Q: The target is a MIP18 family-like domain-containing protein from Spirochaetales.

Target sequence: MGQITQEMADKFEAILKRVKEPETELSVSELNLVKRISYSETEKKFIIYMDIAKPRFPCLTCGVVTEQIRNTIERRLREEFIKEFPGYEVETV

Starting minibinder: SSLRGLSLFEQFFAKMVERMGREIEEFGLPEEYRRLVEAASRFSPEEMQRHFREMRRLYRRVMRDVRRARAAAQ

This is the structural model for those sequences.
Amino acid sequence: MGQITQEMADKFEAILKRVKEPETELSVSELNLVKRISYSETEKKFIIYMDIAKPRFPCLTCGVVTEQIRNTIERRLREEFIKEFPGYEVETV
Amino acid sequence: SSLRGLSLFEQFFAKMVERMGREIEEFGLPEEYRRLVEAASRFSPEEMQRHFREMRRLYRRVMRDVRRARAAAQ
């Protein structure tokens, strides 16, 4: 993994603050949805490690809501990373 | 760390409640909003599930009124 520069870290923070769940406008940063971001200079790739905790109890509604939020947010994160870092691959895991 | 250990659903619910509480106070929105938000702040995970759709509707109304109040202040 390559080292994250300050410029990259500033861009990461800006992205996490502006990517929002569209209905509530709560940001990825507010929801603490990203655990960490890794970078490979040789692969030209970012991996965004999501922090998505499952409910501790059976809950169909919780599962549906979680997946809806996850899918929307992951797509928007990948889109914003590609805009800020053209030519890079971006994966959410 | 305050929301760690909670599922995404529980975090989402808690953040909606927290944000509404702040905005209601900041913009002096109607007292009935405060009462509803205070009740929601005490929900168990089961109650969060049961009342989630109602909470989303409340959140939309509060945030609409916040946007109107913010625009009027400009």
């Amino acid at each position: 993994m390559g080292q994250i520069t300050q410029e990259m870290a500033d861009k990461f923070e800006a992205i996490l603050k502006r990517v929002k769940e569209p209905e509530t406008e709560l940001s990825v940063s507010e929801l603490n949805l990203v655990k960490r971001i890794s970078y490979s200079e040789t692969e030209k790739k970012f991996i965004i490690y999501m922090d998505i905790a499952k409910p501790r109890f059976p809950c169909l509604t919780c599962g549906v809501v979680t997946e809806q939020i996850r899918n929307t947010i992951e797509r928007r994160l990948r889109e914003e990373f590609i805009k800020e870092f053209p030519g890079y691959e971006v994966e959410t895991v | 760390s305050s929301l760690r250990g909670l599922s995404l659903f529980e975090q989402f619910f808690a953040k909606m409640v927290e944000r509404m509480g702040r905005e209601i106070e900041e913009f002096g929105l109607p007292e009935e909003y405060r009462r509803l938000v205070e009740a929601a702040s005490r929900f168990s995970p089961e109650e969060m599930q049961r009342h989630f759709r109602e909470m989303r509707r409340l959140y939309r109304r509060v945030m609409r009124d916040v946007r109107r109040a913010r625009a009027a202040a400009q």

A: All structures and outcomes here are computed rather than measured, so experiments might disagree.

Q: The first trial changes binder L to I at position 6, S to G at 7 and F to W at 9. Does this disrupt association?

A: Yes, predicted association is disrupted. Loop residues L6 and S7 lie by target A53 and P55 respectively, and F9, in helix 1, meets target C62 and V65. The variant cannot be placed reliably, and no single mutation can be blamed.

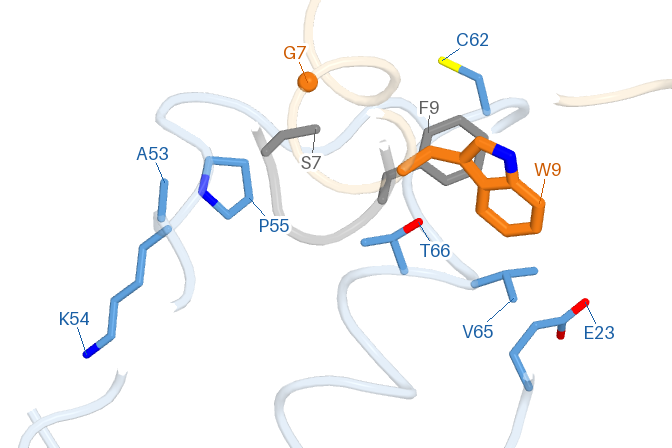
F to W at position 9 and S to G at 7 near target P55, C62 and V65, with old side chains gray, new ones orange and target residues blue. Throughout, dashed lines are the polar contacts of just the one model drawn; the text goes by what most predictions agree on, which may be fewer bonds.

Q: Which way does binding move with G to S at position 5?

A: Neither way, as modelled. This loop's backbone hydrogen bond to target R56 disappears, suggesting it is dispensable.

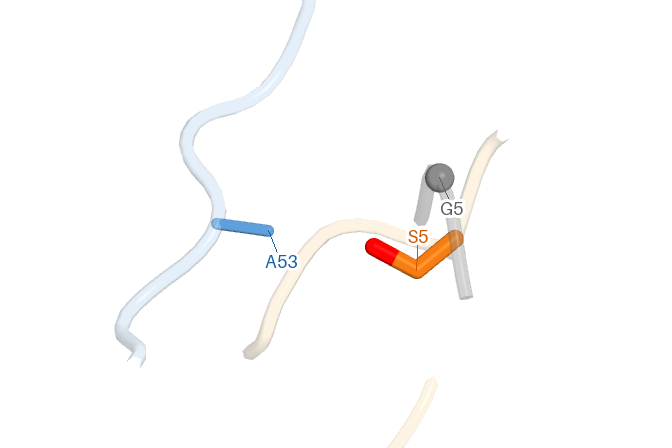
G to S at position 5, with target A53.

Q: What's the likely effect of Y to V at position 59?

A: Likely a loss in binding. From helix 3, tyrosine rests against target T24 and hydrogen-bonds to its backbone. Valine lacks both the reach and the hydroxyl, which may explain why the model finds no dependable placement.

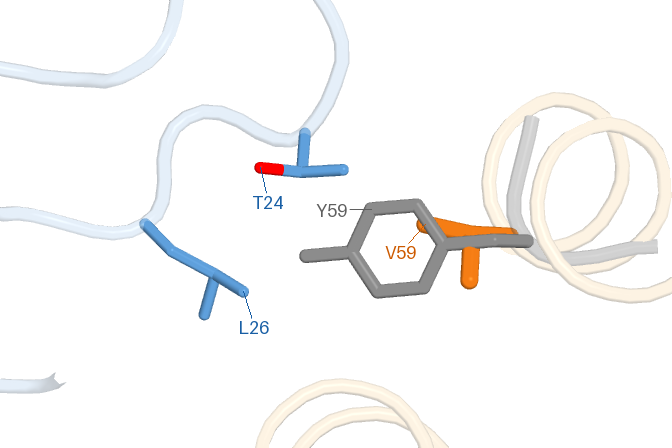
Y to V at position 59, overlaid on the parent's pose, with target T24 and L26.

Q: Is binding diminished by F to M at position 9?

A: No, predicted binding is greatly enhanced, and this becomes the parent. Methionine keeps target C62 but leaves V65. Binder E46 now touches target F57, and binder Q49 hydrogen-bonds to the backbone of target R56 and F57. A flexible side chain may let helix 3 settle against that loop.

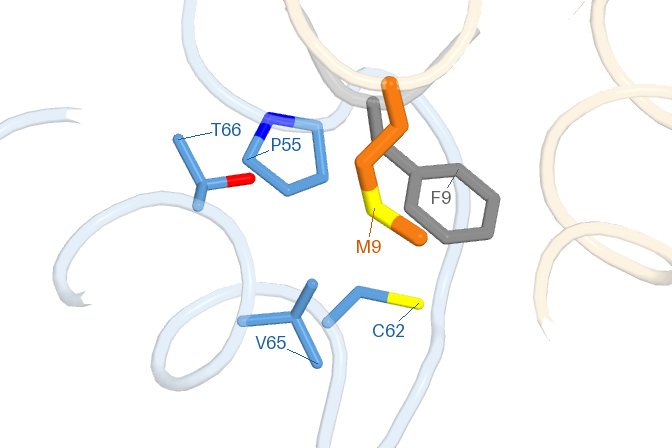
F to M at position 9, with target C62, V65 and T66.

Q: Could E to V at position 46 weaken the interaction?

A: Yes, it likely weakens it greatly. Both side chains touch target F57 from helix 3, so that contact doesn't explain it. Binder M9 shifts from target C62 to T66, hinting at altered seating.

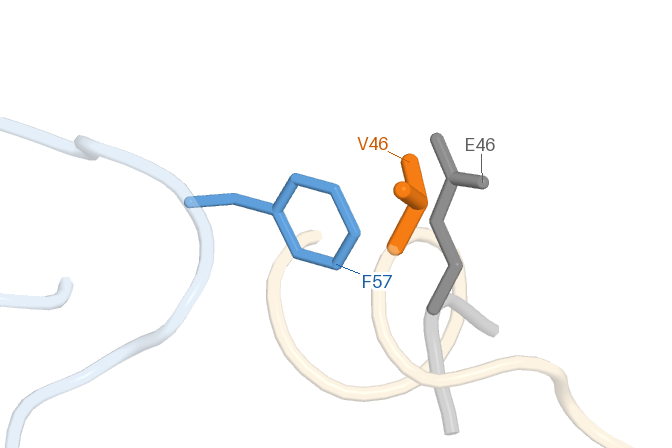
E to V at position 46, with target F57.

Q: Does L to T at position 6 disrupt association?

A: Yes, severely, in the prediction, leaving no trustworthy pose. Leucine only grazes target A53 and R56, so contacts explain little. Threonine, like the earlier isoleucine, branches close to the backbone, which might not suit this loop.

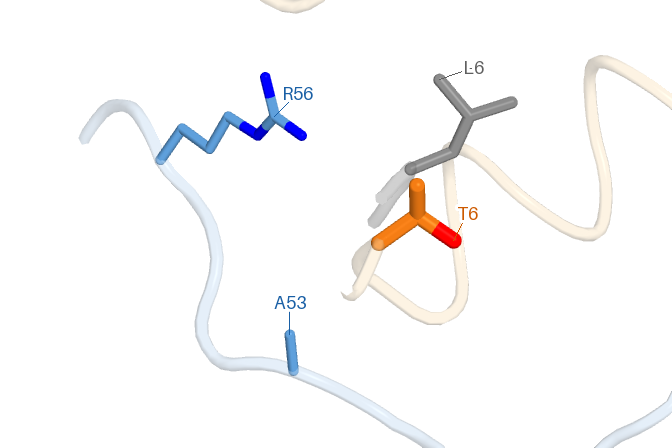
L to T at position 6, with target A53 and R56.

Q: Which way does binding move with L to Y at position 8, E to Q at 10 and Y to H at 59?

A: Sharply downward, as modelled, with the pose uncertain. In the parent, L8 nestles among target L33, I52, T66 and I69, E10 forms a salt bridge with target R56, and Y59 holds target T24. Crowding, lost charge or shorter reach could each contribute.

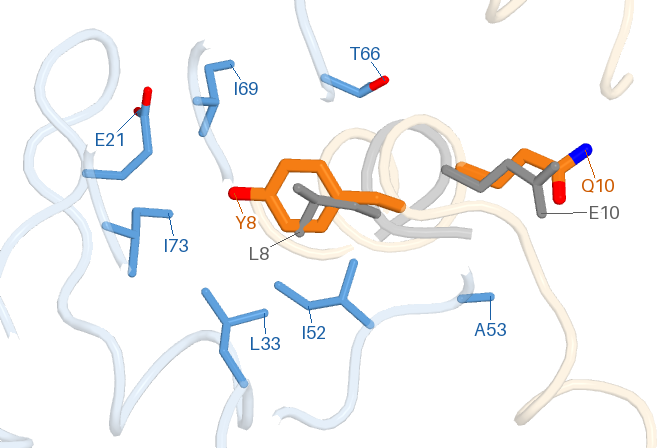
L to Y at position 8 and E to Q at 10, with target L33, I52, T66 and I69.

Q: What's the likely effect of Q to E at position 49?

A: Likely a gain in binding, making this the parent. Glutamate keeps the hydrogen bonds to the backbone of target R56 and F57, and trades contact with target C62 for P55. Its charge may make it a better acceptor for that loop's amide hydrogens.

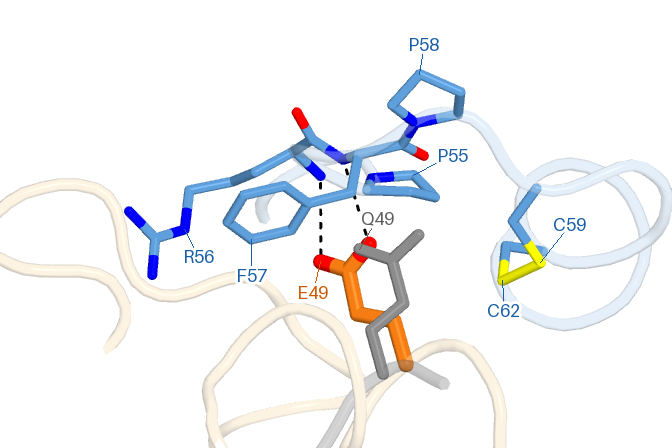
Q to E at position 49, with target P55, R56, F57 and C62.

Q: Is binding diminished by L to A at position 36?

A: Yes, predicted binding is greatly diminished. Neither residue, in helix 2, keeps contact with the target, yet binder M9 loses target C62 and binder E49 loses target P55. Leucine may support the fold that positions them.

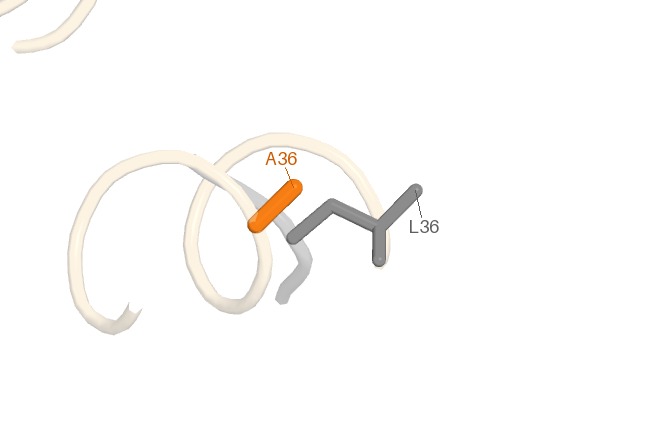
L to A at position 36, with no target residue close enough to draw.

Q: Could F to L at position 12 weaken the interaction?

A: Yes, it likely weakens it considerably. From helix 1, phenylalanine spans target E21, T24, L26, L31 and I69, whereas leucine no longer reaches T24 or L26. In this parent, the smaller side chain probably leaves that patch underfilled.

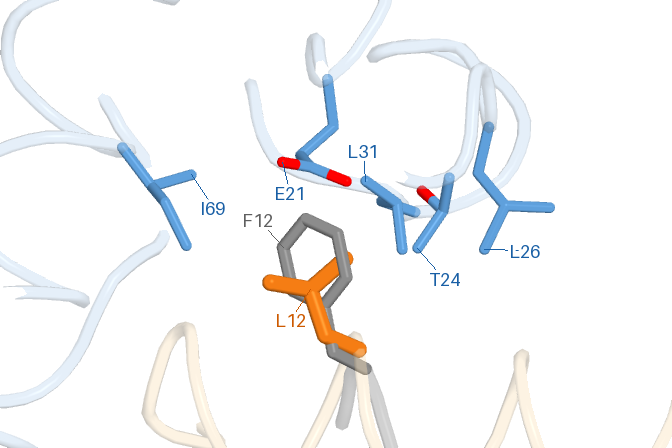
F to L at position 12, with target E21, T24, L26, L31 and I69.

Q: Does Q to K at position 11 disrupt association?

A: No, predicted association is about the same, so the parent stays. Glutamine, in helix 1, only brushes target L31. Lysine forms a salt bridge with target D51 and hydrogen-bonds to the backbone of target N32 and D51. However, binder M9 loses target C62 and binder E46 loses target F57, perhaps cancelling the benefit.

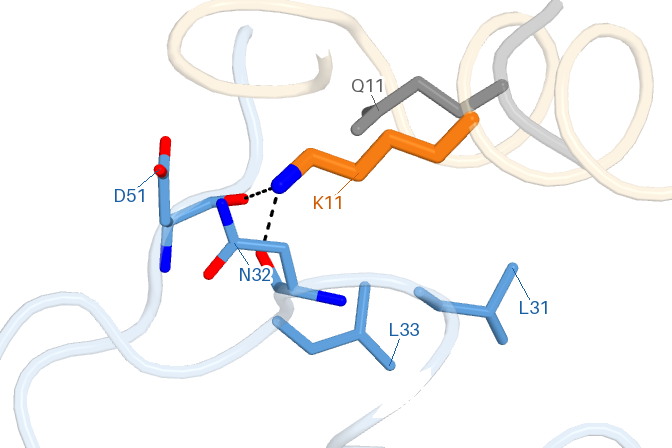
Q to K at position 11, with target L31, N32, L33 and D51.

Q: Which way does binding move when Q to K at position 11, F to L at 12 and A to M at 14 come together?

A: Upward: predicted binding improves, and all three enter the parent. K11 again engages target N32 and D51, L12 touches target E21, L31 and I69, and M14 makes no lasting target contact. Binder L3 also gains target L31 and N32. Neither K11 nor L12 helps alone and M14 is untested alone, so the credit belongs to the combination.

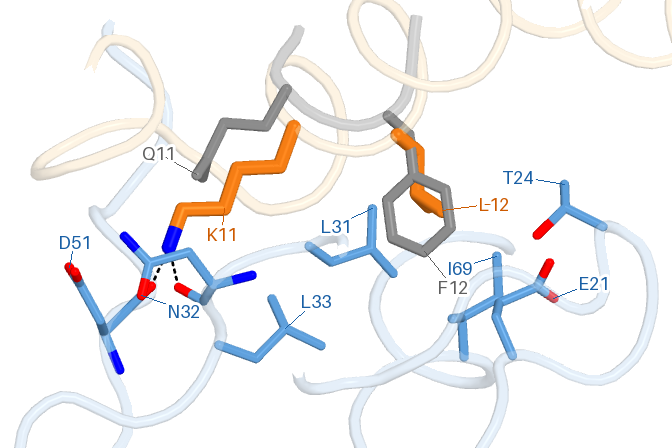
F to L at position 12 and Q to K at 11, with target E21, L31, N32, D51 and I69.

Q: What's the likely effect of L to F at position 8, M to F at 16 and F to M at 52?

A: Likely a large loss in binding, with no reliable placement. In the parent, L8 contacts target L33, I69 and R70, M16 meets target T24, and F52 covers target C62 and T66. A ring at position 8 may again cause crowding, but the mutations aren't separated.

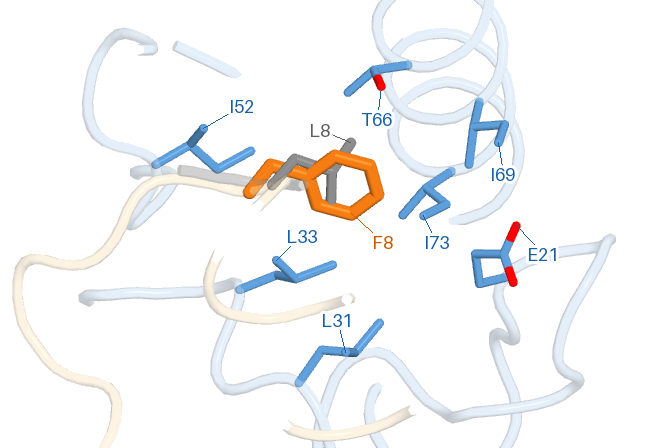
L to F at position 8, with target L33, I52, T66 and I69.

Q: Is binding diminished by G to A at position 21?

A: No, predicted binding is essentially undiminished, and the parent stays. Alanine generally suits helices, but neither residue at this helix 1 site engages the target.

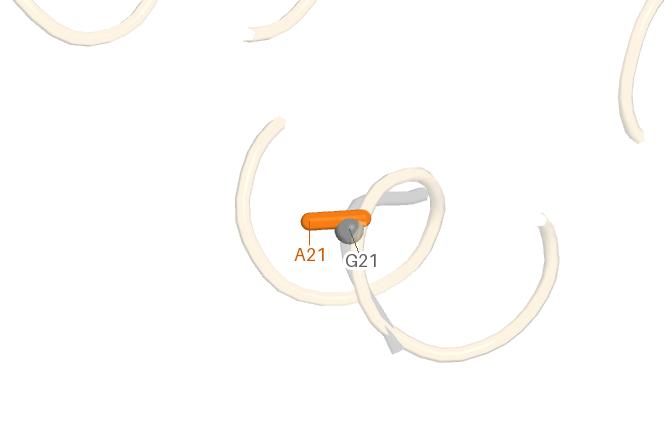
G to A at position 21, with no target residue close enough to draw.

Q: Could R to N at position 56 weaken the interaction?

A: Yes, it likely weakens it. The binder's arginine, in helix 3, forms salt bridges with target E21 and E23. Short, neutral asparagine merely skims target T24, and binder Y59 loses its hydrogen bond there. This acidic loop appears to favor a long, positive partner.

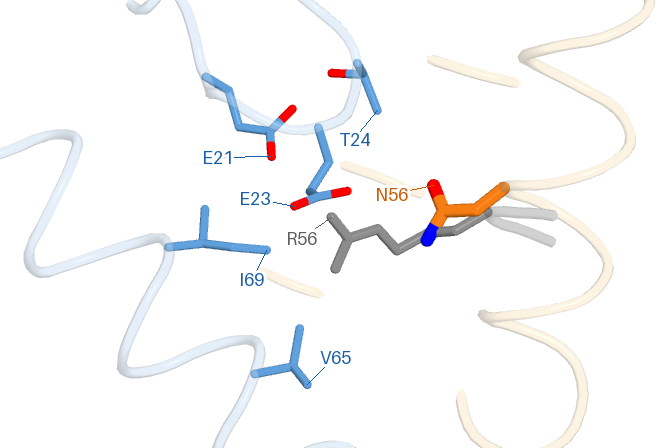
R to N at position 56, with target E21, E23 and T24.

Q: Does R to Y at position 60 disrupt association?

A: Yes, predicted association is disrupted. One helical turn further along, arginine's salt bridge with target E23 becomes a tyrosine hydrogen bond, which probably cannot replace the charge attraction.

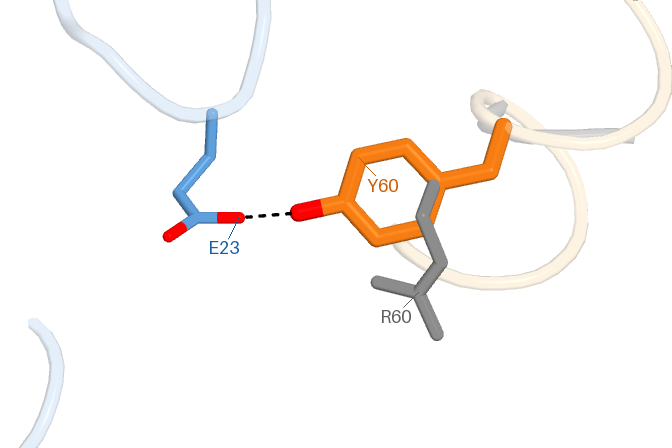
R to Y at position 60, with target E23.

Q: Which way does binding move with K to G at position 11?

A: Steeply downward, as modelled. Glycine gives up lysine's contacts with target L31, N32 and D51, and binder L6 loses its backbone hydrogen bond to target A53. Glycine may also loosen helix 1, so the loss need not reflect charge alone.

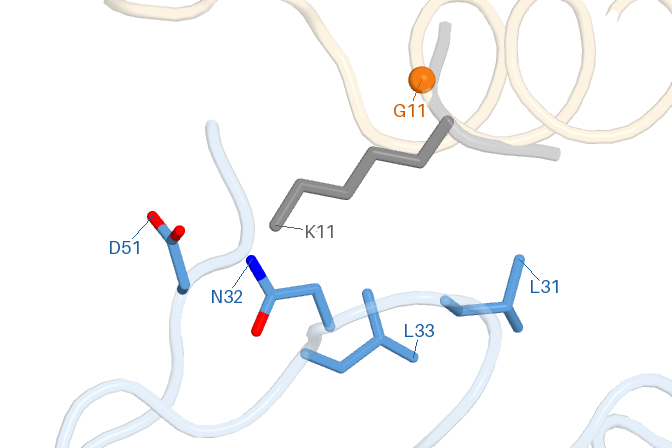
K to G at position 11, with target L31, N32, L33 and D51.

Q: Which design is best overall?

A: The current parent, carrying M9, K11, L12, M14 and E49. It has a confidently modelled interface and is predicted to bind far better than the start.

Final sequence: SSLRGLSLMEKLFMKMVERMGREIEEFGLPEEYRRLVEAASRFSPEEMERHFREMRRLYRRVMRDVRRARAAAQ

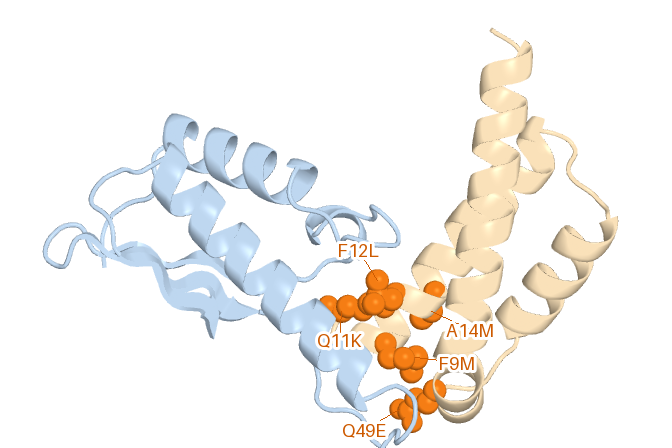
The final complex, with the target pale blue, the binder pale orange and side chains that differ from the start as orange spheres.

Q: What does this target want from a binder?

A: The predictions favor a nonpolar center: binder L8 and L12 against target L31, L33 and I69, and binder M9 and F52 against target C62 and T66. Methionine beats phenylalanine at position 9, while leucine at 12 is favored only alongside K11 and M14.

Around that center, they favor positive side chains facing target acids: binder K11 for target D51, and binder R56 and R60 for target E21 and E23. They also favor tyrosine at 59 for target T24, and glutamate at 49 beside the target loop around F57 and C59.

They disfavor neutral replacements for those arginines, glycine at 11, threonine at 6, valine at 46 or 59, and alanine at 36, even though that position lies off the interface. Aromatic rings at 8 also look unfavorable, though they appear only alongside other mutations.